The binder covers a mostly helical surface of its target, a type II toxin-antitoxin system RelE/ParE family toxin from Alphaproteobacteria. Aromatic and aliphatic side chains lie there among charged and polar ones, and a strand adds a leucine and a tryptophan.

Target sequence: MRLRWTPHARADLFRLADFLNEGEPGTGDALLHAMTPVTEQLLAHPRIGPAIGGARIRKWPIAGTPGIFLYMVRDDEILLLRLVPNRSDWQSLL

Starting minibinder, 75 residues: MIIIRMSDPEALERIRRVGEDRARRLRVRATARREGDSLAITFDDGAPPIRVVSDDISEGLAVVFRAIDEARARR

Folding the sequences together gives this model.
């Protein structure tokens, strides 16, 4: 099982980290630190996030941060689609 | 010295910037250089070299953060 970042998910990560650091220094760094344990959790349990409306897209909150991964599980990979704030209109991004 | 190779140069640049910012905040001396798809980070503490080849941003970040945190702990 492999984990892959889309270009949008990469941009989302760094954009949210920058936004958080502007609001409160260090909070964006906490998001970046959380990438290791949360991606390990997804690799160990790919279907841990509930599916959205019966679609292939799943969501999973990034513990200790305001971030939520939107992802899908394919044959041999987890595809990270978006990383969005937990009180955003993320459904419009799909 | 840490050498990170990724196929996405934009991701490498963001990892370089984040690493420099963290090193500055923790007052760790680190020099970061990019050449193409490679990022090299050198510390003044004689730590052994580590080479990472991955397109996984989380792996790149983890390696950089761990190295900076370990360099701080050795001070």
């Amino acid at each position: 099982m492999r984990l892959r970042w889309t270009p949008h998910a990469r941009a989302d990560l760094f954009r949210l980290a920058d936004f958080l650091n502007e609001g409160e220094p260090g909070t964006g760094d906490a998001l970046l630190h959380a990438m290791t344990p949360v991606t390990e959790q997804l690799l160990a349990h790919p279907r841990i996030g509930p599916a959205i409306g019966g679609a292939r897209i799943r969501k999973w909150p990034i513990a200790g941060t305001p971030g939520i991964f939107l992802y899908m599980v394919r044959d041999d990979e987890i595809l990270l689609l978006r990383l969005v704030p937990n009180r955003s209109d993320w459904q419009s991004l799909l | 010295m840490i050498i990170i190779r990724m196929s996405d140069p934009e991701a490498l640049e963001r990892i370089r910037r984040v690493g420099e910012d963290r090193a500055r905040r923790l007052r760790v001396r680190a020099t970061a250089r990019r050449e193409g798809d490679s990022l090299a980070i050198t510390f003044d503490d004689g730590a052994p070299p580590i080479r990472v080849v991955s397109d996984d941003i989380s792996e790149g970040l983890a390696v950089v953060f761990r190295a900076i945190d370990e360099a701080r702990a050795r001070r």

All structures and binding effects here are computed estimates, untested by experiment. Each candidate makes replacements in the incumbent, the best binder so far, and is compared with it.

Problem: R14A+F65L alters both helices of the starting binder, which has no reliable bound position. Does it reduce the predicted hold on the target?

Solution: Yes, the predicted hold is reduced. Neither design docks convincingly, so contacts cannot explain why.

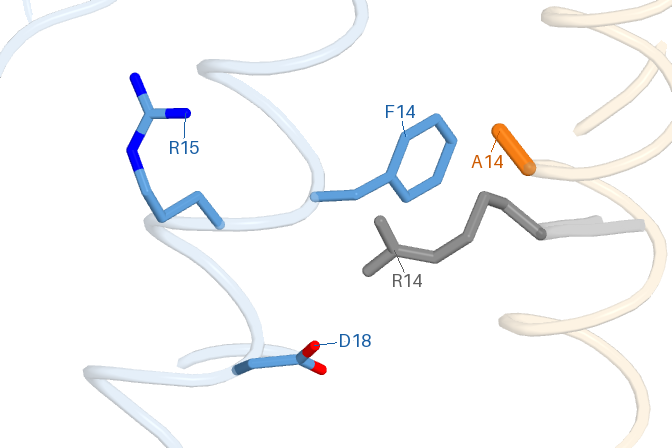
R14A near target F14, R15 and D18, with the old side chain gray, the new one orange and target residues blue. These views use one predicted model apiece and draw its polar contacts as dashes; the text follows the consensus of the predictions, so the two can differ.

Problem: D56L replaces a loop aspartate whose partners are undefined. Does modelled binding get worse or better?

Solution: Worse, most likely. The placement remains uncertain, and the starting design stays.

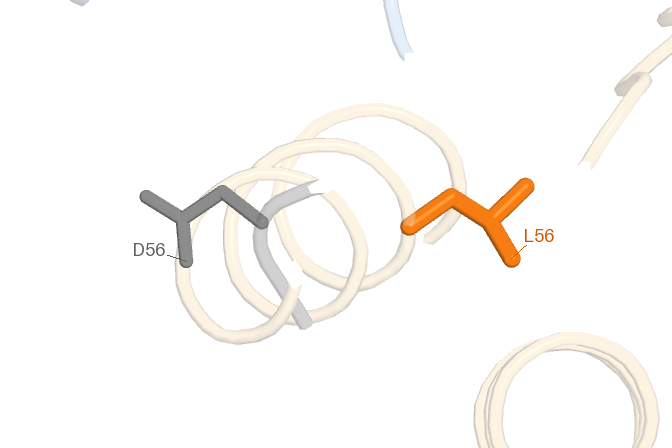
D56L, with the old binder laid onto the new pose and no target residue close enough to draw.

Problem: A11S adds a hydroxyl in helix 1, where the alanine has no established contacts. Could it boost predicted binding?

Solution: Yes, a boost is predicted, and A11S is carried forward. The binder now has a credible pose, with its S11 grazing target R10, though so faint a contact hardly explains the gain.

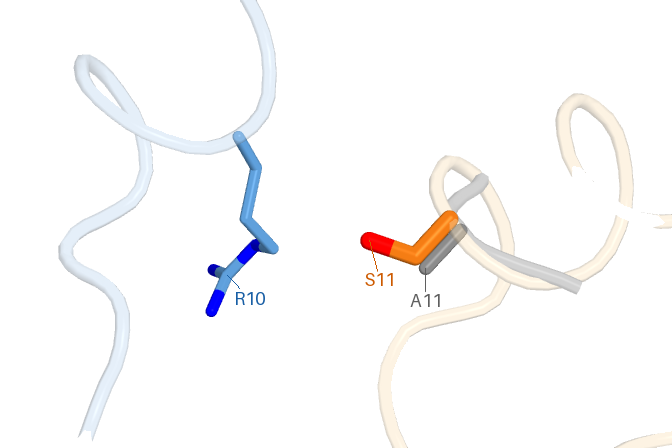
A11S beside target R10.

Problem: S11M+I57Y replaces that serine and helix 2's I57, which rests against target W5, R10 and F14. Does the modelled hold weaken?

Solution: Yes, the modelled hold weakens greatly, and no dependable pose remains. Either larger side chain may crowd the interface.

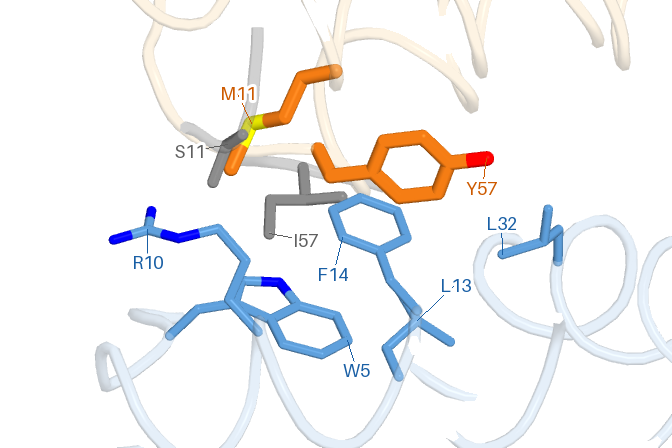
S11M+I57Y with target W5, R10, L13, F14 and L32.

Problem: In R17Q+S58A, helix 1's R17 has no lasting partner, while helix 2's S58 lies against target M35. Is binding expected to get worse or better?

Solution: Better, by prediction, and both replacements are kept. Binder A58 reaches target T39 as well as M35. Alanine may suit this fairly nonpolar spot and favor the helix, but neither replacement is tested alone.

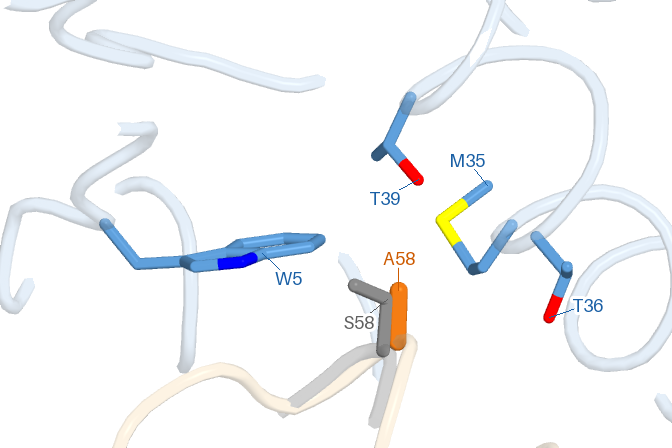
S58A among target W5, M35, T36 and T39.

Problem: Could D37T, at a loop position with no persistent target contact, boost computed affinity?

Solution: Yes, computed affinity rises, making this the incumbent. The threonine finds no steady partner either, so the contacts leave the gain unexplained.

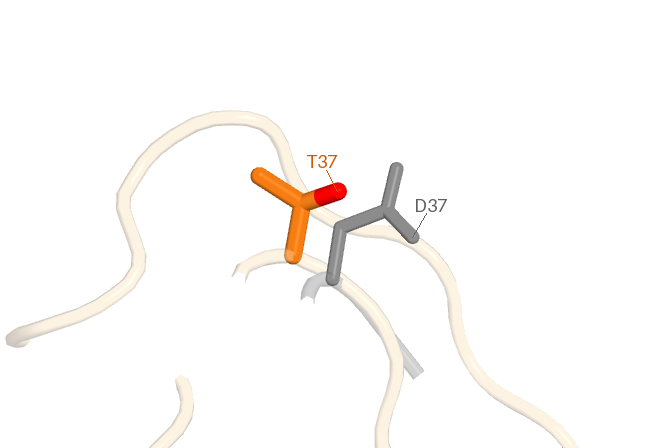
D37T, with no target residue near enough to draw.

Problem: F65T removes a helix 2 ring that leans on target L32 and H33. Does it loosen the predicted grip?

Solution: Yes, the predicted grip is far looser. Threonine only brushes target H33, and binder V18 loses target L32. The smaller side chain probably leaves this patch poorly covered.

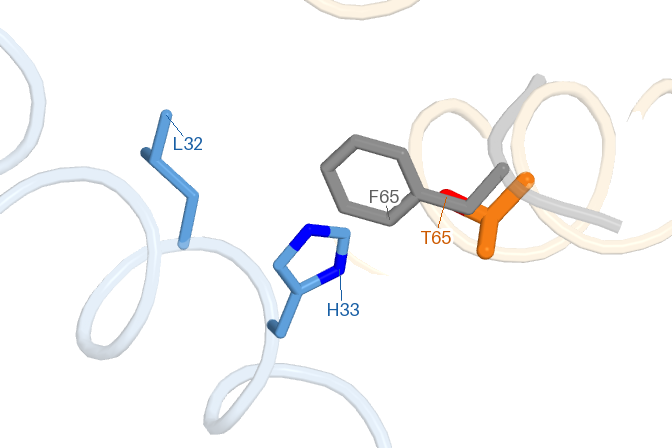
F65T beside target L32 and H33.

Problem: R22Y replaces a helix 1 arginine that hydrogen-bonds to target H33. Can you tell whether modelled binding gets worse or better?

Solution: Modelled binding gets better, and R22Y is retained. Tyrosine lies against target H33, suggesting that ring packing serves better here than the arginine's hydrogen bond.

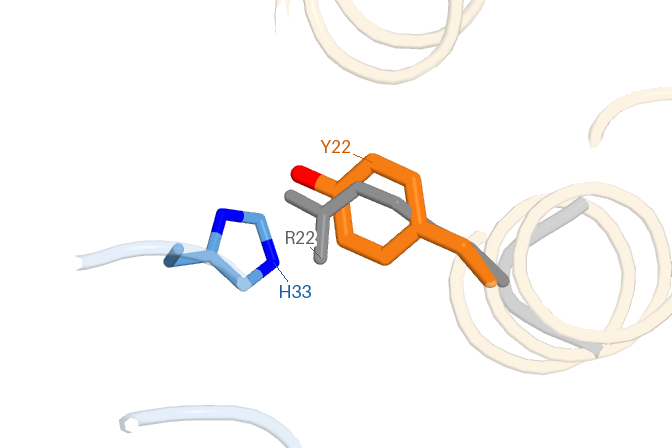
R22Y beside target H33.

Problem: Helix 1's R14 rests on target F14 and forms a salt bridge with target D18. Could R14L boost predicted binding?

Solution: No, predicted binding falls sharply, and the binder cannot be placed reliably. Leucine offers nonpolar surface but no charge, so the missing salt bridge is a plausible cause.

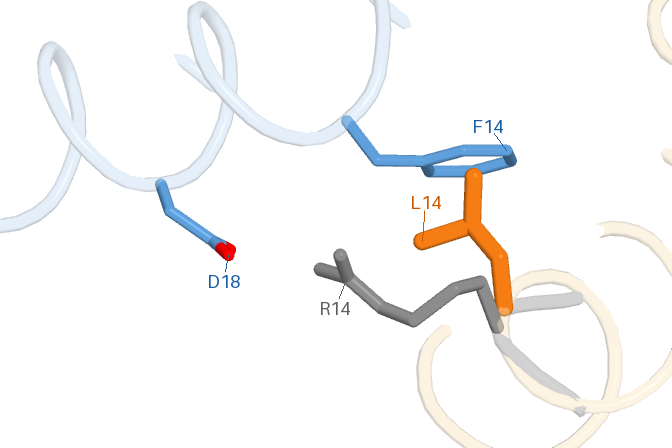
R14L laid onto the earlier design's pose, with target F14 and D18.

Problem: D56Y replaces the loop aspartate, which now hydrogen-bonds to target W5. Does it reduce the computed hold?

Solution: Yes, the computed hold is much reduced. Tyrosine merely skims target R2 and L3. Target T36 gains a hydrogen bond to the backbone of binder A58 but loses binder A62. Giving up the bond to target W5 probably contributes.

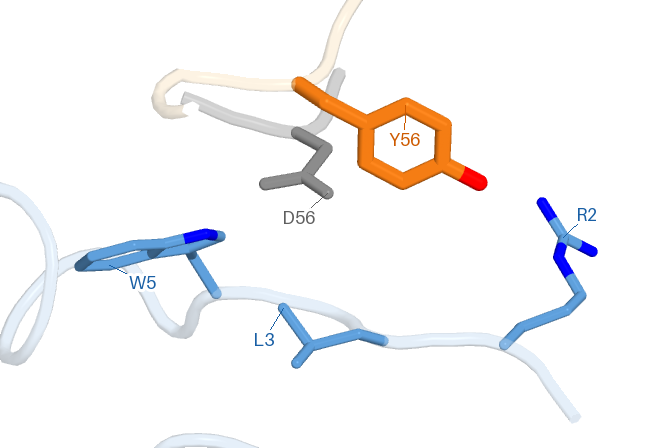
D56Y near target R2, L3 and W5.

Problem: D55I+D56Y also replaces the neighboring loop aspartate, which lightly touches target W5. Is predicted binding worse or better than the incumbent's?

Solution: Far worse, by prediction. Neither new residue keeps a steady contact, and the binder shifts. Its V18 gains target F14 and its A58 backbone bonds to target T36, but its I57, A58 and A62 lose target F14, T39 and T36, respectively. The loop may help seat helix 2.

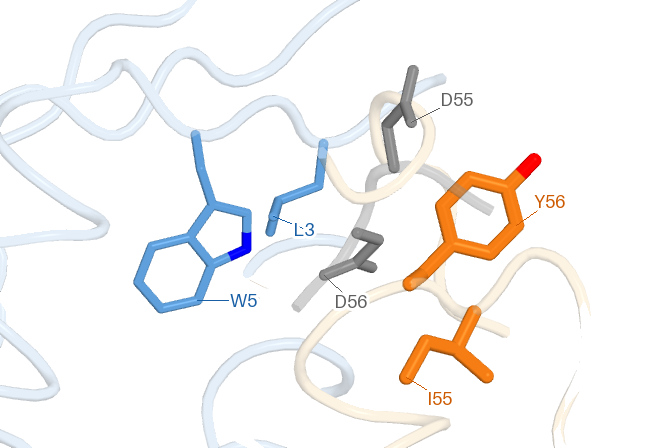
D55I+D56Y with target L3 and W5.

Problem: R14L+F65Y replaces the arginine facing target F14 and D18 and the ring covering target L32 and H33. Could the pair boost modelled affinity?

Solution: No, modelled affinity drops steeply. Binder L14 keeps target F14 without the salt bridge, while binder Y65 keeps the ring's partners and hydrogen-bonds to target D29. Other contacts form, but some vanish, including binder D56's bond to target W5. Since R14L alone fares badly, the tyrosine's own effect is unclear.

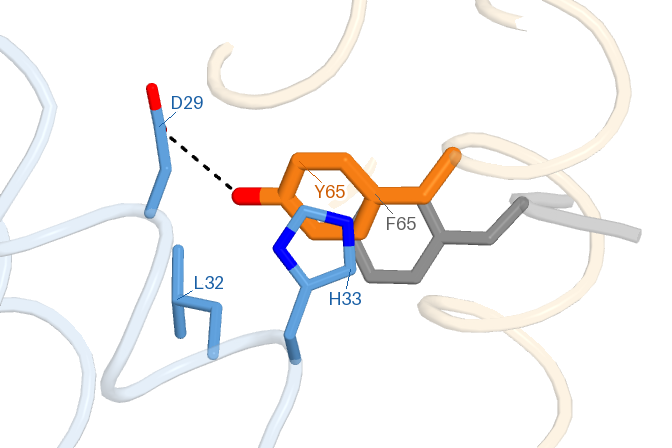
F65Y with target D29, L32 and H33.

Problem: In V18I+G60A, helix 1's V18 touches target L32, and helix 2's G60 has no regular partner. Does the predicted hold slacken?

Solution: No, the predicted hold becomes firmer, and both replacements join the incumbent. Binder I18 spans target F14 and L32, and binder S11 meets target F14, although binder L61 loses target L32. Isoleucine may fill space better and alanine may steady its helix, but their shares cannot be separated.

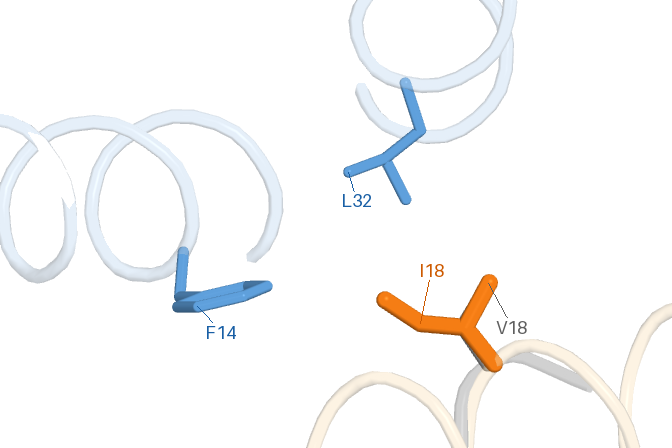
V18I with target F14 and L32.

Problem: R25V+A62V replaces a helix 1 arginine salt-bridged to target D29 and a helix 2 alanine set against target T36. Does computed binding get worse or better?

Solution: Computed binding gets much worse, with no trustworthy pose. Lost charge pairing, crowding by the second valine, or both could be responsible.

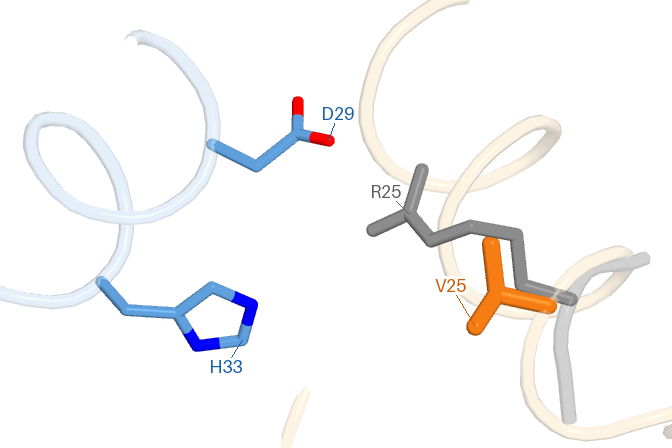
R25V laid onto the earlier design's pose, with target D29 and H33.

Problem: R14M puts a long, flexible, neutral side chain where arginine meets target F14 and D18. Could it boost expected binding?

Solution: No, expected binding is far weaker, and docking becomes uncertain. Alanine, leucine and methionine all fall short here, which points to the arginine's charge.

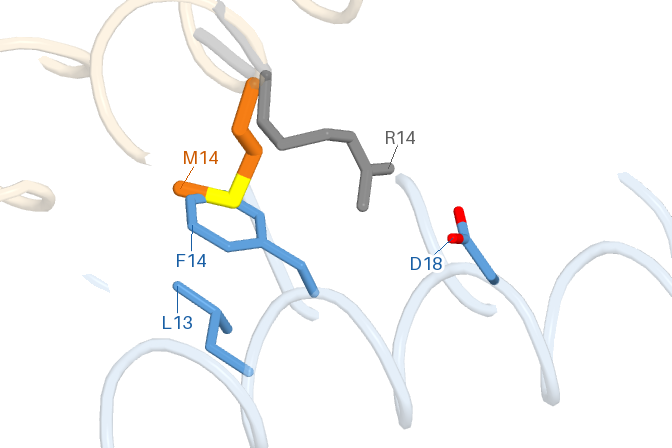
R14M laid onto the earlier design's pose, with target L13, F14 and D18.

Problem: R25V alone replaces the arginine paired with target D29. Does it reduce the modelled hold?

Solution: Yes, the modelled hold is severely reduced, again without a settled pose. This replacement is damaging even without A62V, probably because valine cannot form the salt bridge.

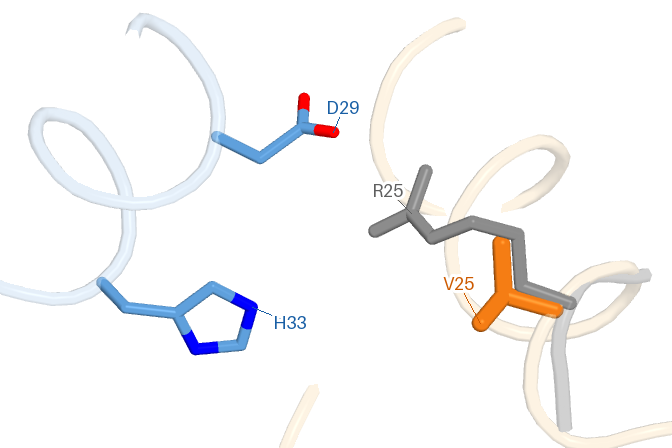
R25V on the earlier design's pose, beside target D29 and H33.

Problem: Y22Q+A58T replaces the tyrosine on target H33 and the alanine on target M35 and T39. Is binding predicted to get worse or better?

Solution: The prediction is much worse, despite hydrogen bonds from binder Q22 to target H33 and binder T58 to target W5. Threonine keeps the alanine's partners, but binder D8 and A62 no longer pack against target R10 and T36, respectively. The new bonds apparently do not repay the lost packing, though neither replacement is isolated.

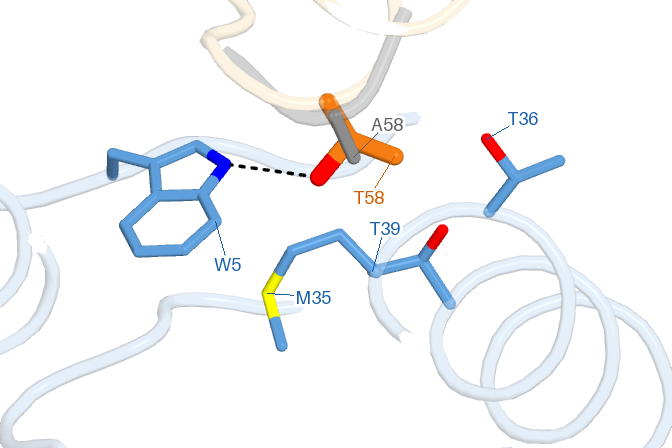
A58T among target W5, M35, T36 and T39.

Problem: S11Q+F65W enlarges both the serine on target F14 and the ring on target L32 and H33. Could it boost computed affinity?

Solution: No, computed affinity falls a long way, and no convincing placement emerges. Either side chain may be too bulky.

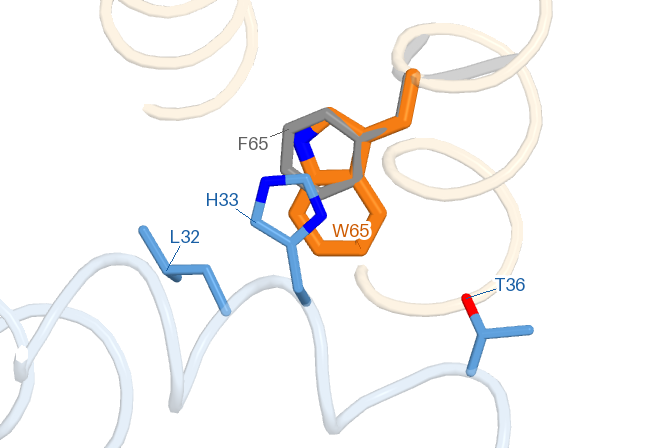
F65W laid onto the earlier design's pose, with target L32, H33 and T36.

The best design is A11S+R17Q+V18I+R22Y+D37T+S58A+G60A, which has a confidently modelled interface and is predicted to bind far better than the start.

Final sequence: MIIIRMSDPESLERIRQIGEDYARRLRVRATARREGTSLAITFDDGAPPIRVVSDDIAEALAVVFRAIDEARARR

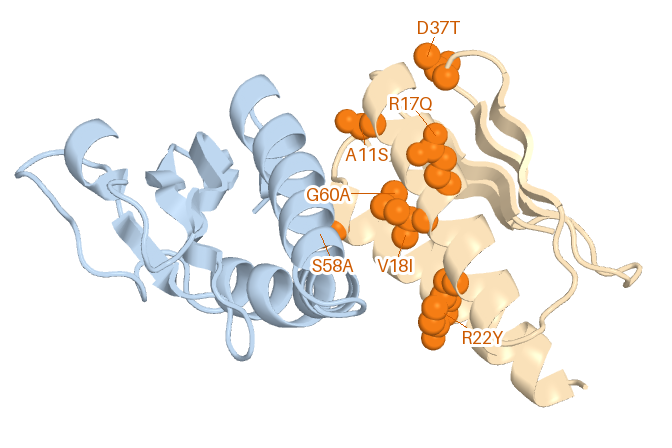
The final complex, with the target pale blue, the binder pale orange and side chains that differ from the start as orange spheres.

The predictions favor a nonpolar center built from both binder helices. In helix 1, isoleucine at 18 spans target F14 and L32, tyrosine at 22 covers target H33, and a small serine at 11 meets target F14. In helix 2, isoleucine at 57 fits against target W5, R10 and F14, and phenylalanine at 65 covers target L32 and H33. Between them, binder A58, L61 and A62 line the patch formed by target M35, T36 and T39.

Around that center, they favor matched polar partners: binder R14 and R25 for target D18 and D29, binder D8 for target R10, and binder D56 for target W5. They argue against nonpolar replacements at binder positions 14, 25 and 56, and against shrinking the ring at 65 to threonine. Extra bulk at 11, 57, 58, 62 or 65 also looks risky, although that evidence comes only from combined replacements.